Mutating a minibinder against a response regulator receiver domain protein

The target is a response regulator receiver domain protein.

Target sequence: MNPNPDAIRLLLVDDHPLVRDGLRLRLETVPRLHVVGEAGNAAAALAFLAASLANAPDGATLPHLVLMDLNMPGGGGLELTAQLHERYPQIAVLVLTMHNNPEYMVQAVKAGARGYLLKDEPAEEIVTAISAVMEGRSYFSASVALRLSQASAPATLLTQRERDVLRHIASGQANKQIAHALGLSVRTVETHRLNIKRKLGIDGQAELIKYAVENRGV

Starting binder sequence: MMERVEYRPRLAKRYVKEGDYRSLKRVTDEIKRMLDNATPAMITPEERHAVKVLISLLQSIVREMQ

Modelled complex:
Amino acid sequence: MNPNPDAIRLLLVDDHPLVRDGLRLRLETVPRLHVVGEAGNAAAALAFLAASLANAPDGATLPHLVLMDLNMPGGGGLELTAQLHERYPQIAVLVLTMHNNPEYMVQAVKAGARGYLLKDEPAEEIVTAISAVMEGRSYFSASVALRLSQASAPATLLTQRERDVLRHIASGQANKQIAHALGLSVRTVETHRLNIKRKLGIDGQAELIKYAVENRGV
Amino acid sequence: MMERVEYRPRLAKRYVKEGDYRSLKRVTDEIKRMLDNATPAMITPEERHAVKVLISLLQSIVREMQ
């Protein structure tokens, strides 16, 4: 049996059964959209995907798109997003969450999300966003898009070495310790610190340490 | 209260399938009134947010059907 080639298969990942019920109702009024599964947590989502591959190893039954909540008890929504991006790059992730914290927005994009919507935005945006993502575009609300534009300029300018140095600064290491850990001279570490300050627009060492600690794990 | 709200998606599914937007709007408005009348003792903040999202989704379907 050849499935409808225009059908979009959706997986709903959200810990609220009422939200999943409403999402299924809203989405299934659109003829192209088919909810093929639901998961209340990250482990259940991964189990669903593994079962889909076991049933159809060529991936023909995998969802095309996951609606991903970040608010799940025990966390893991951002980690799950990154795991899907790495292990199932054909599956698009659209975040739908209550978190309006810009750092979650930045982390979601870094984890591979193709869109980020707030649950308090008009429900029509969900259908619009799914269509945009399936056409190969990214979809972010105006506030999210603005925040991503402001955040990406300094973060995209940091090299991997500079990010490595920041991690060690966040751990409280002095330049000599950082140099030893990374196999660099102390002077090279000093140069990286100066470049990080310039790229981030940070004036002093105390502010750099504060930034490193506050952005640990990004 | 949450028990009564939790039955409403079943009713909504029937009304959507039947194209009965007036009944769907009535159920949606009823859920909204239940939420508006709920005290903090009757519903957690997390449950309130979930019900608000449900109302928004149902209202979107009603607009689509009209």
């Amino acid at each position: 049996m050849n499935p409808n080639p225009d059908a979009i298969r959706l997986l709903l990942v959200d810990d609220h059964p009422l939200v999943r019920d409403g999402l299924r109702l809203r989405l299934e009024t659109v003829p192209r959209l088919h909810v093929v599964g639901e998961a209340g947590n990250a482990a259940a989502a991964l189990a669903f995907l593994a079962a889909s591959l076991a049933n159809a190893p060529d991936g023909a039954t995998l969802p095309h798109l996951v609606l991903m909540d970040l608010n799940m008890p025990g966390g893991g929504g951002l980690e799950l997003t990154a795991q899907l991006h790495e292990r199932y790059p054909q599956i698009a992730v659209l975040v739908l969450t209550m978190h309006n914290n810009p750092e979650y927005m930045v982390q979601a994009v870094k984890a591979g999300a193709r869109g980020y919507l707030l649950k308090d935005e008009p429900a029509e945006e969900i259908v619009t966003a799914i269509s945009a993502v399936m056409e190969g575009r990214s979809y972010f609300s105006a506030s999210v898009a603005l925040r991503l534009s402001q955040a990406s300029a300094p973060a995209t300018l940091l090299t991997q070495r500079e990010r490595d140095v920041l991690r060690h600064i966040a751990s409280g290491q002095a330049n000599k310790q950082i140099a030893h850990a990374l196999g660099l001279s102390v002077r090279t570490v000093e140069t990286h610190r100066l470049n990080i300050k310039r790229k981030l627009g940070i004036d002093g060492q105390a502010e750099l340490i504060k930034y490193a600690v506050e952005n640990r794990g990004v | 209260m949450m028990e009564r709200v939790e039955y409403r998606p079943r009713l909504a599914k029937r009304y959507v399938k039947e194209g009965d937007y007036r009944s769907l709007k009535r159920v949606t408005d009823e859920i909204k009134r239940m939420l508006d009348n709920a005290t903090p003792a009757m519903i957690t903040p997390e449950e309130r947010h979930a019900v608000k999202v449900l109302i928004s989704l149902l209202q979107s379907i009603v607009r689509e059907m009209q």

Every structure and outcome here is a computed prediction, and no binding has been measured.

The first mutant combines Glu6→Tyr, Ile61→Lys and Glu64→Arg in the binder, and it comes out far behind the starting design in the prediction. Originally, Glu6 rests against the target's Leu18, Ile61 sits among its Leu25, Arg26 and Thr29, and Glu64 forms a salt bridge with that same arginine. The mutant cannot be placed reliably on the target. Two new positive charges near Arg26 may be responsible, though the mutations cannot be judged separately.

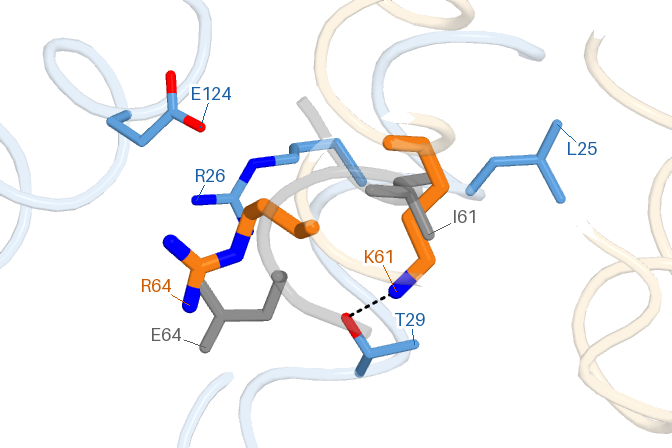
Ile61→Lys and Glu64→Arg near the target's Leu25, Arg26, Thr29 and Glu124, with old side chains in gray, new ones in orange and target residues in blue. Dashes in these pictures mark polar contacts in a single prediction; some don't hold up in repeat predictions, and the text doesn't count them.

Arg63→Lys, on the binder's third helix, leaves predicted binding about the same, so the starting design stays. The arginine's salt bridge with the target's Glu124 dwindles to a glancing contact, and binder Ser60 loses its hydrogen bond to that glutamate. These polar links seem to contribute little.

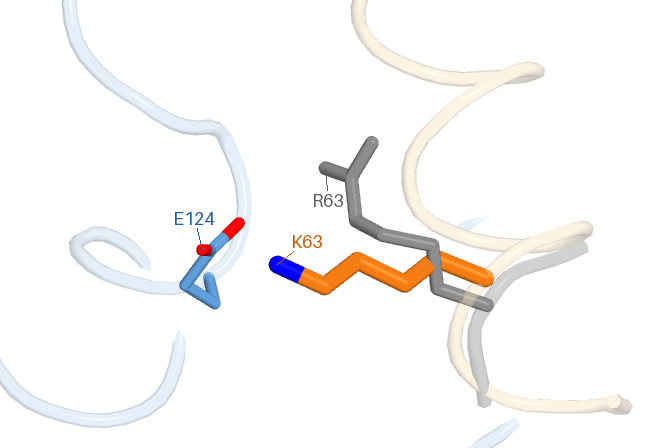
Arg63→Lys beside the target's Glu124.

Ala50→Val also finishes level in the prediction and is set aside. Alanine touches the target's His16, while valine reaches Leu18 and Val19 too. Elsewhere, binder Val5 loses its packing against Leu18, and binder Glu46 gains a hydrogen bond to His16 but approaches the target's like-charged Asp15. The gains and losses may cancel.

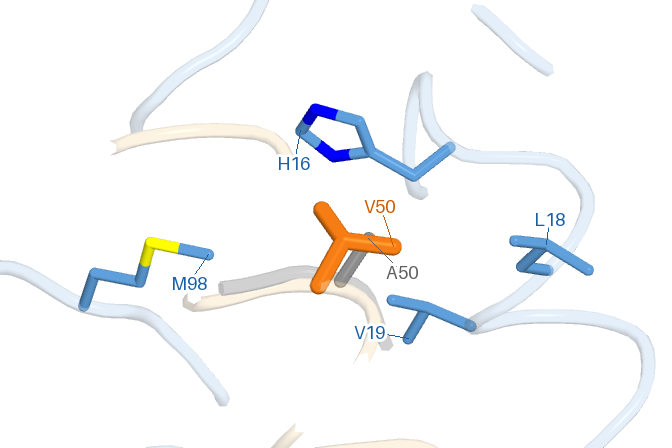
Ala50→Val with the target's His16, Leu18, Val19 and Met98.

Pro9→Phe, on the first helix, is predicted to strengthen binding. Proline meets only the target's Asp21, whereas the phenyl ring lies across Leu18, Asp21, Gly22 and Leu25. Glycine has no side chain, so it probably leaves a hollow between the leucines that suits a flat, nonpolar ring. Binder Val16 and Ser60 also gain packing against the target's Leu25 and Arg26, respectively, while Val5 loosens from Leu18. This becomes the best design so far.

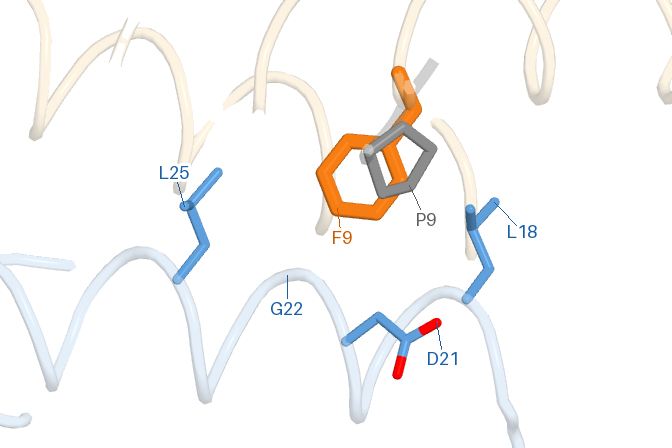
Pro9→Phe with the target's Leu18, Asp21, Gly22 and Leu25.

With Ile61→Met added, the design is expected to be a weaker binder, and the mutation is dropped. Methionine keeps the target's Leu25 and Arg26 but loses Thr29. Binder Glu64 also loses a hydrogen bond to Thr29, and Ser60 no longer leans on Arg26. Branched isoleucine probably fills this spot better than a slender, flexible chain.

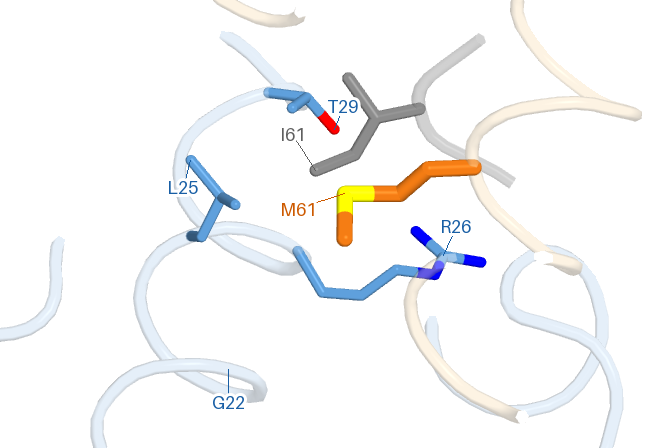
Ile61→Met near the target's Gly22, Leu25, Arg26 and Thr29.

Together, Val5→Tyr, Val53→Thr and Leu57→Met are predicted to destabilize the complex, so none is kept. Val5 only grazes the target's Leu18, and tyrosine finds no lasting contact. Thr53 retains the target's Val19 but loses Lys119, while Met57 adds Ala123 and Ile126 to leucine's contacts with Gly22, Leu23 and Arg26. Binder Glu64 again loses its hydrogen bond. A polar hydroxyl in the greasy surroundings of position 53 is a plausible cost, but it is not tested alone.

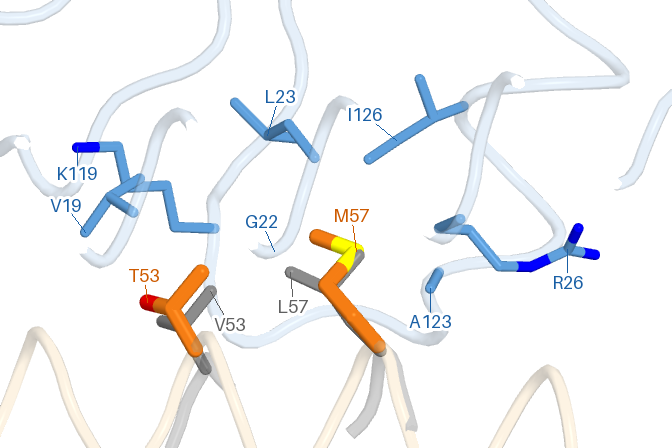
Leu57→Met and Val53→Thr among target residues including Val19, Leu23, Lys119 and Ile126.

The next mutant carries Lys13→Phe, Val51→Phe and Glu64→Asn, and the prediction puts it far behind the best design so far. Where Lys13 touches just the target's Leu25, Phe13 covers Leu18, Asp21, Gly22 and Leu25, and binder Phe9 loses most of that patch. Phe51 gives up valine's faint contact with Leu18. Asn64 keeps the hydrogen bond to the target's Thr29 but not the salt bridge to Arg26. Competition between two rings for one surface may contribute, as may the lost charge.

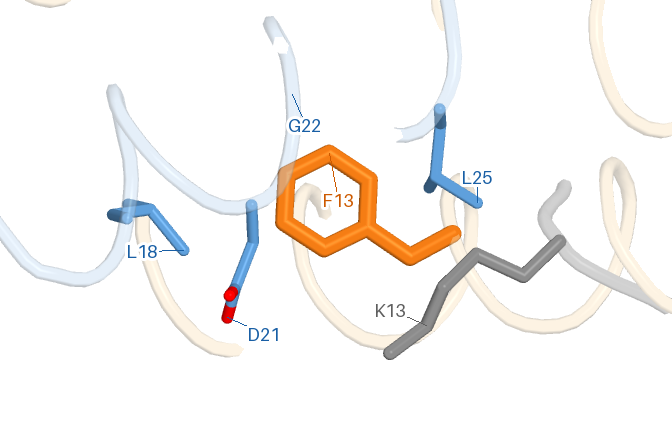
Lys13→Phe with the target's Leu18, Asp21, Gly22 and Leu25.

Glu6→Phe makes no real difference to predicted binding and is not carried forward. The ring settles against the target's Leu18, which glutamate only brushes, but covering more of this leucine apparently adds little.

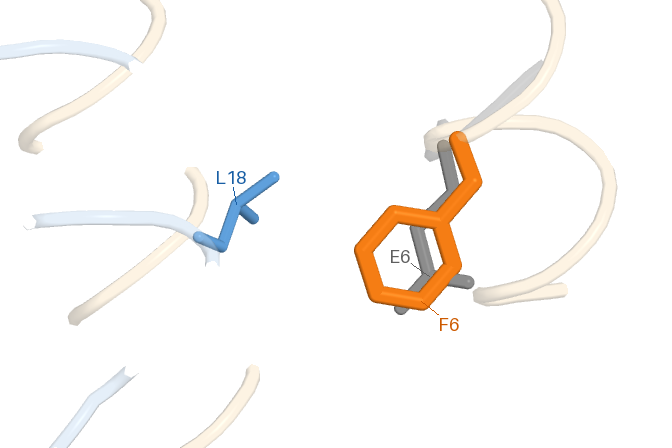
Glu6→Phe beside the target's Leu18.

Leu57→His is predicted to weaken binding, so leucine stays. Histidine still meets the target's Gly22, Leu23 and Arg26 and adds Ala123, so the contacts alone do not explain the result. Burying a polar ring without a hydrogen bond partner may be the penalty.

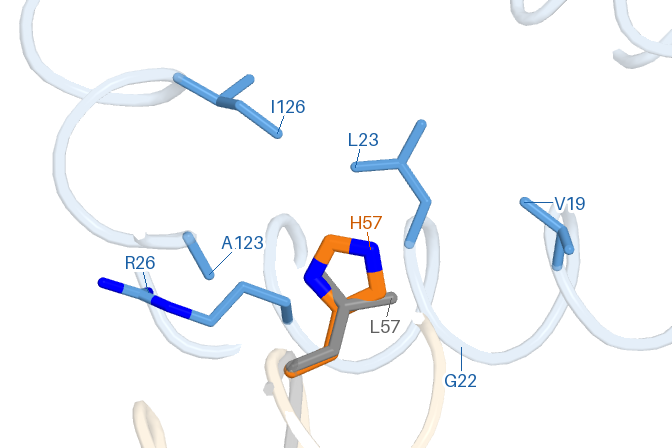
Leu57→His among target residues including Gly22, Leu23, Arg26 and Ala123.

A mutant with Phe9→Tyr, Val16→Met and Ala50→Phe is expected to be a much weaker binder and is discarded. Tyr9 keeps the ring's contacts and adds hydrogen bonds to the target's Asp21 and the backbone of Asp21 and Gly22. Met16 stays on the target's Leu25, and Phe50 extends from His16 to Val19 and Met98. Among other shifts, binder Lys13 gains a salt bridge to Asp21 and Glu64 loses its hydrogen bond to Thr29. These mostly richer contacts do not account for the drop, though a buried hydroxyl or crowding at position 50 might.

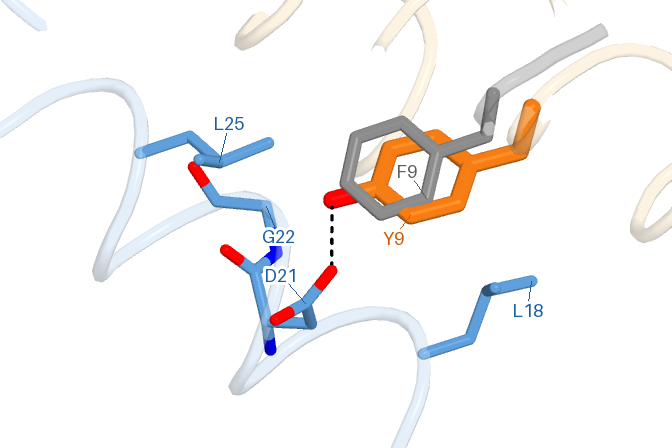
Phe9→Tyr with the target's Leu18, Asp21, Gly22 and Leu25.

Ala50→Ser, Leu54→Tyr and Leu57→Met together come out even in the prediction, and the best design so far stands. Position 50 trades the target's His16 for Leu18, and Met57 again reaches Ala123 and Ile126. Leu54 touches only the target's Leu18, while Tyr54 also spreads over Asp21, Gly22 and Leu25 and hydrogen bonds to Asp21, which gains a salt bridge with binder Lys13. Binder Phe9 loses those same three residues, suggesting that one ring merely replaces another.

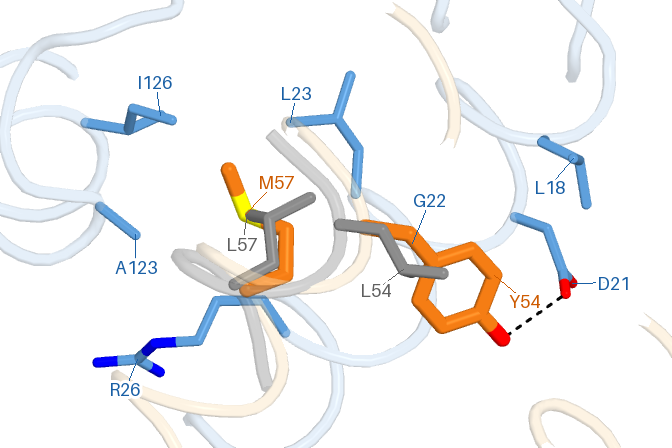
Leu57→Met and Leu54→Tyr with target residues including Leu18, Asp21, Gly22, Ala123 and Ile126.

Predicted binding holds steady with Lys13→Ile, which is not kept. Both side chains lie against the target's Leu25, and the carbon stretch of lysine presumably does the job as well as isoleucine.

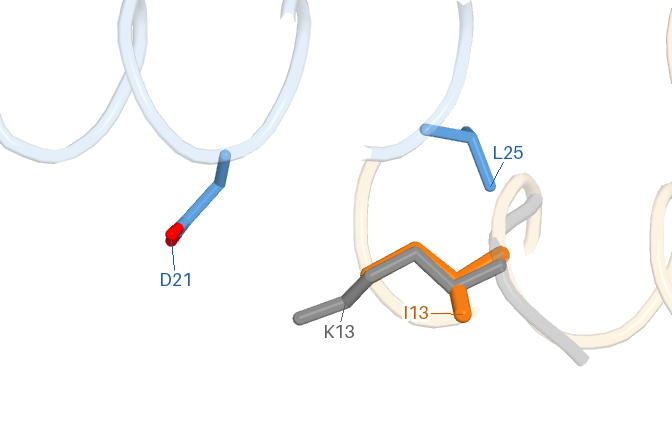
Lys13→Ile near the target's Asp21 and Leu25.

Met42→Glu, Val53→Phe and Glu64→Thr arrive together, and the mutant comes out ahead in the prediction. Valine at 53 reaches the target's Val19 and Lys119, and phenylalanine adds Leu23, Leu96 and Ile126, a hydrophobic cluster drawn from two helices and a strand. Position 42, in a binder loop, has no lasting target contact before or after. Thr64 only skims the target's Arg26, giving up the salt bridge and the hydrogen bond to Thr29. Better filling of a pocket by Phe53 is the likeliest explanation, although no mutant isolates it. All three mutations pass into the best design so far.

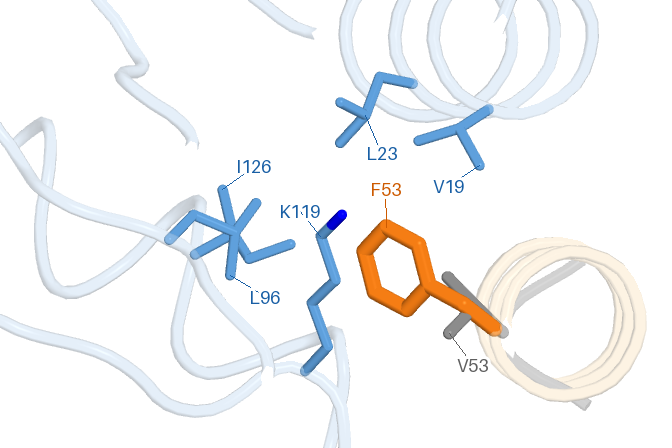
Val53→Phe with the target's Val19, Leu23, Leu96, Lys119 and Ile126.

Ser56→Gly is predicted to leave the complex about as stable as before, and serine stays. It lightly touches the target's Glu121 and Ala123, and glycine still grazes Ala123, so there seems little to lose.

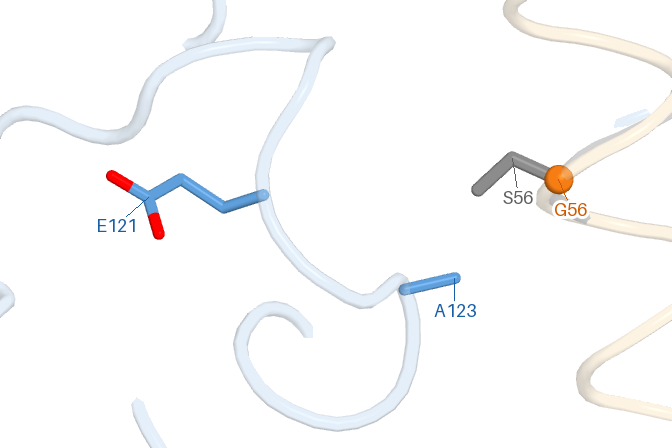
Ser56→Gly near the target's Glu121 and Ala123.

Phe53→Trp falls behind in the prediction and is dropped. Tryptophan keeps the target's Val19, Leu96, Lys119 and Ile126 but loses Leu23. The larger ring may be unable to seat itself as well as phenylalanine.

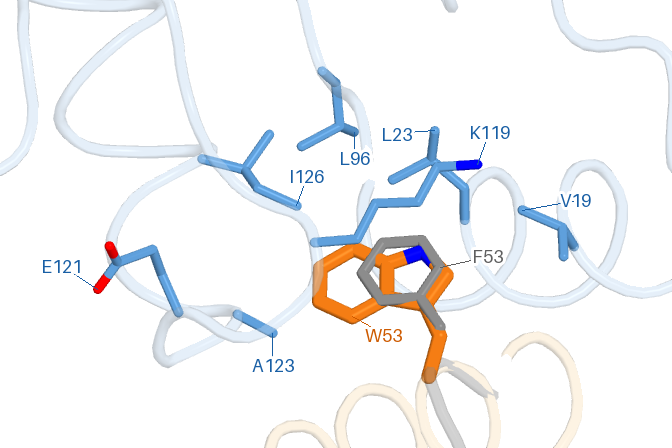
Phe53→Trp among target residues including Val19, Leu23, Leu96, Lys119 and Ile126.

Gln59→Glu is neutral for predicted binding and is not adopted. Neither side chain makes a persistent contact with the target, which probably explains why the added charge is tolerated.

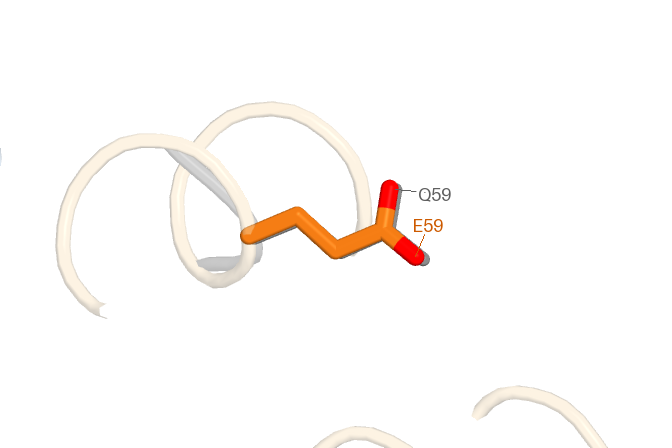
Gln59→Glu, with no target residue close enough to be drawn.

With Lys13→Gln, the design is expected to bind about as well as before, so lysine remains. Glutamine keeps the contact with the target's Leu25, and a new salt bridge between binder Arg10 and the target's Asp21 brings no evident benefit.

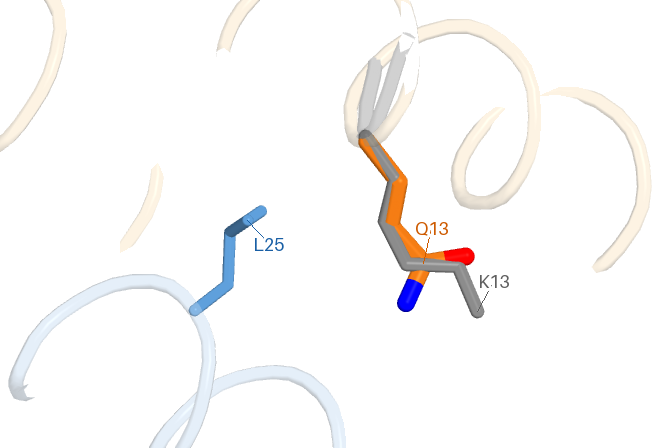
Lys13→Gln beside the target's Leu25.

The best design overall carries Pro9→Phe, Met42→Glu, Val53→Phe and Glu64→Thr. It is predicted to bind more strongly than the starting design, and its interface is modelled with confidence.

Final binder sequence: MMERVEYRFRLAKRYVKEGDYRSLKRVTDEIKRMLDNATPAEITPEERHAVKFLISLLQSIVRTMQ

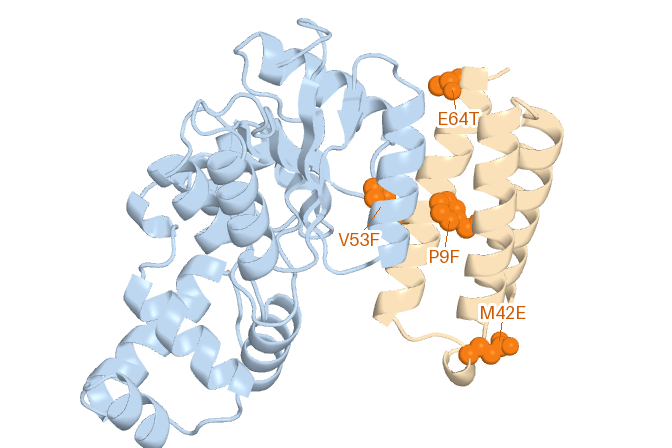
The final complex, with the target in pale blue, the binder in pale orange and the side chains that differ from the start as orange spheres.

For this target, the predictions favor nonpolar side chains of well-matched size at four binder positions. Phenylalanine at 9 covers the target's Leu18, Asp21, Gly22 and Leu25, and is the one gain traced to a single mutation. Phenylalanine at 53 reaches the target's Val19, Leu23, Leu96 and Ile126, and does better than tryptophan. Leucine at 57 is preferred to histidine against the target's Gly22, Leu23 and Arg26, and isoleucine at 61 to methionine against Leu25, Arg26 and Thr29.

Around that core, binder Ser60 hydrogen bonds to the target's Arg26 and Arg63 pairs with its Glu124, but the salt bridges from positions 63 and 64 appear dispensable. Positions 6, 13, 50, 56 and 59 tolerate the single mutations tried, without gain. The combined mutants suggest, less certainly, avoiding positive charges near the target's Arg26, hydroxyl groups at binder positions 9 and 53, and a second ring that competes for the patch Phe9 already covers. Extra contacts and hydrogen bonds alone do not ensure stronger predicted binding.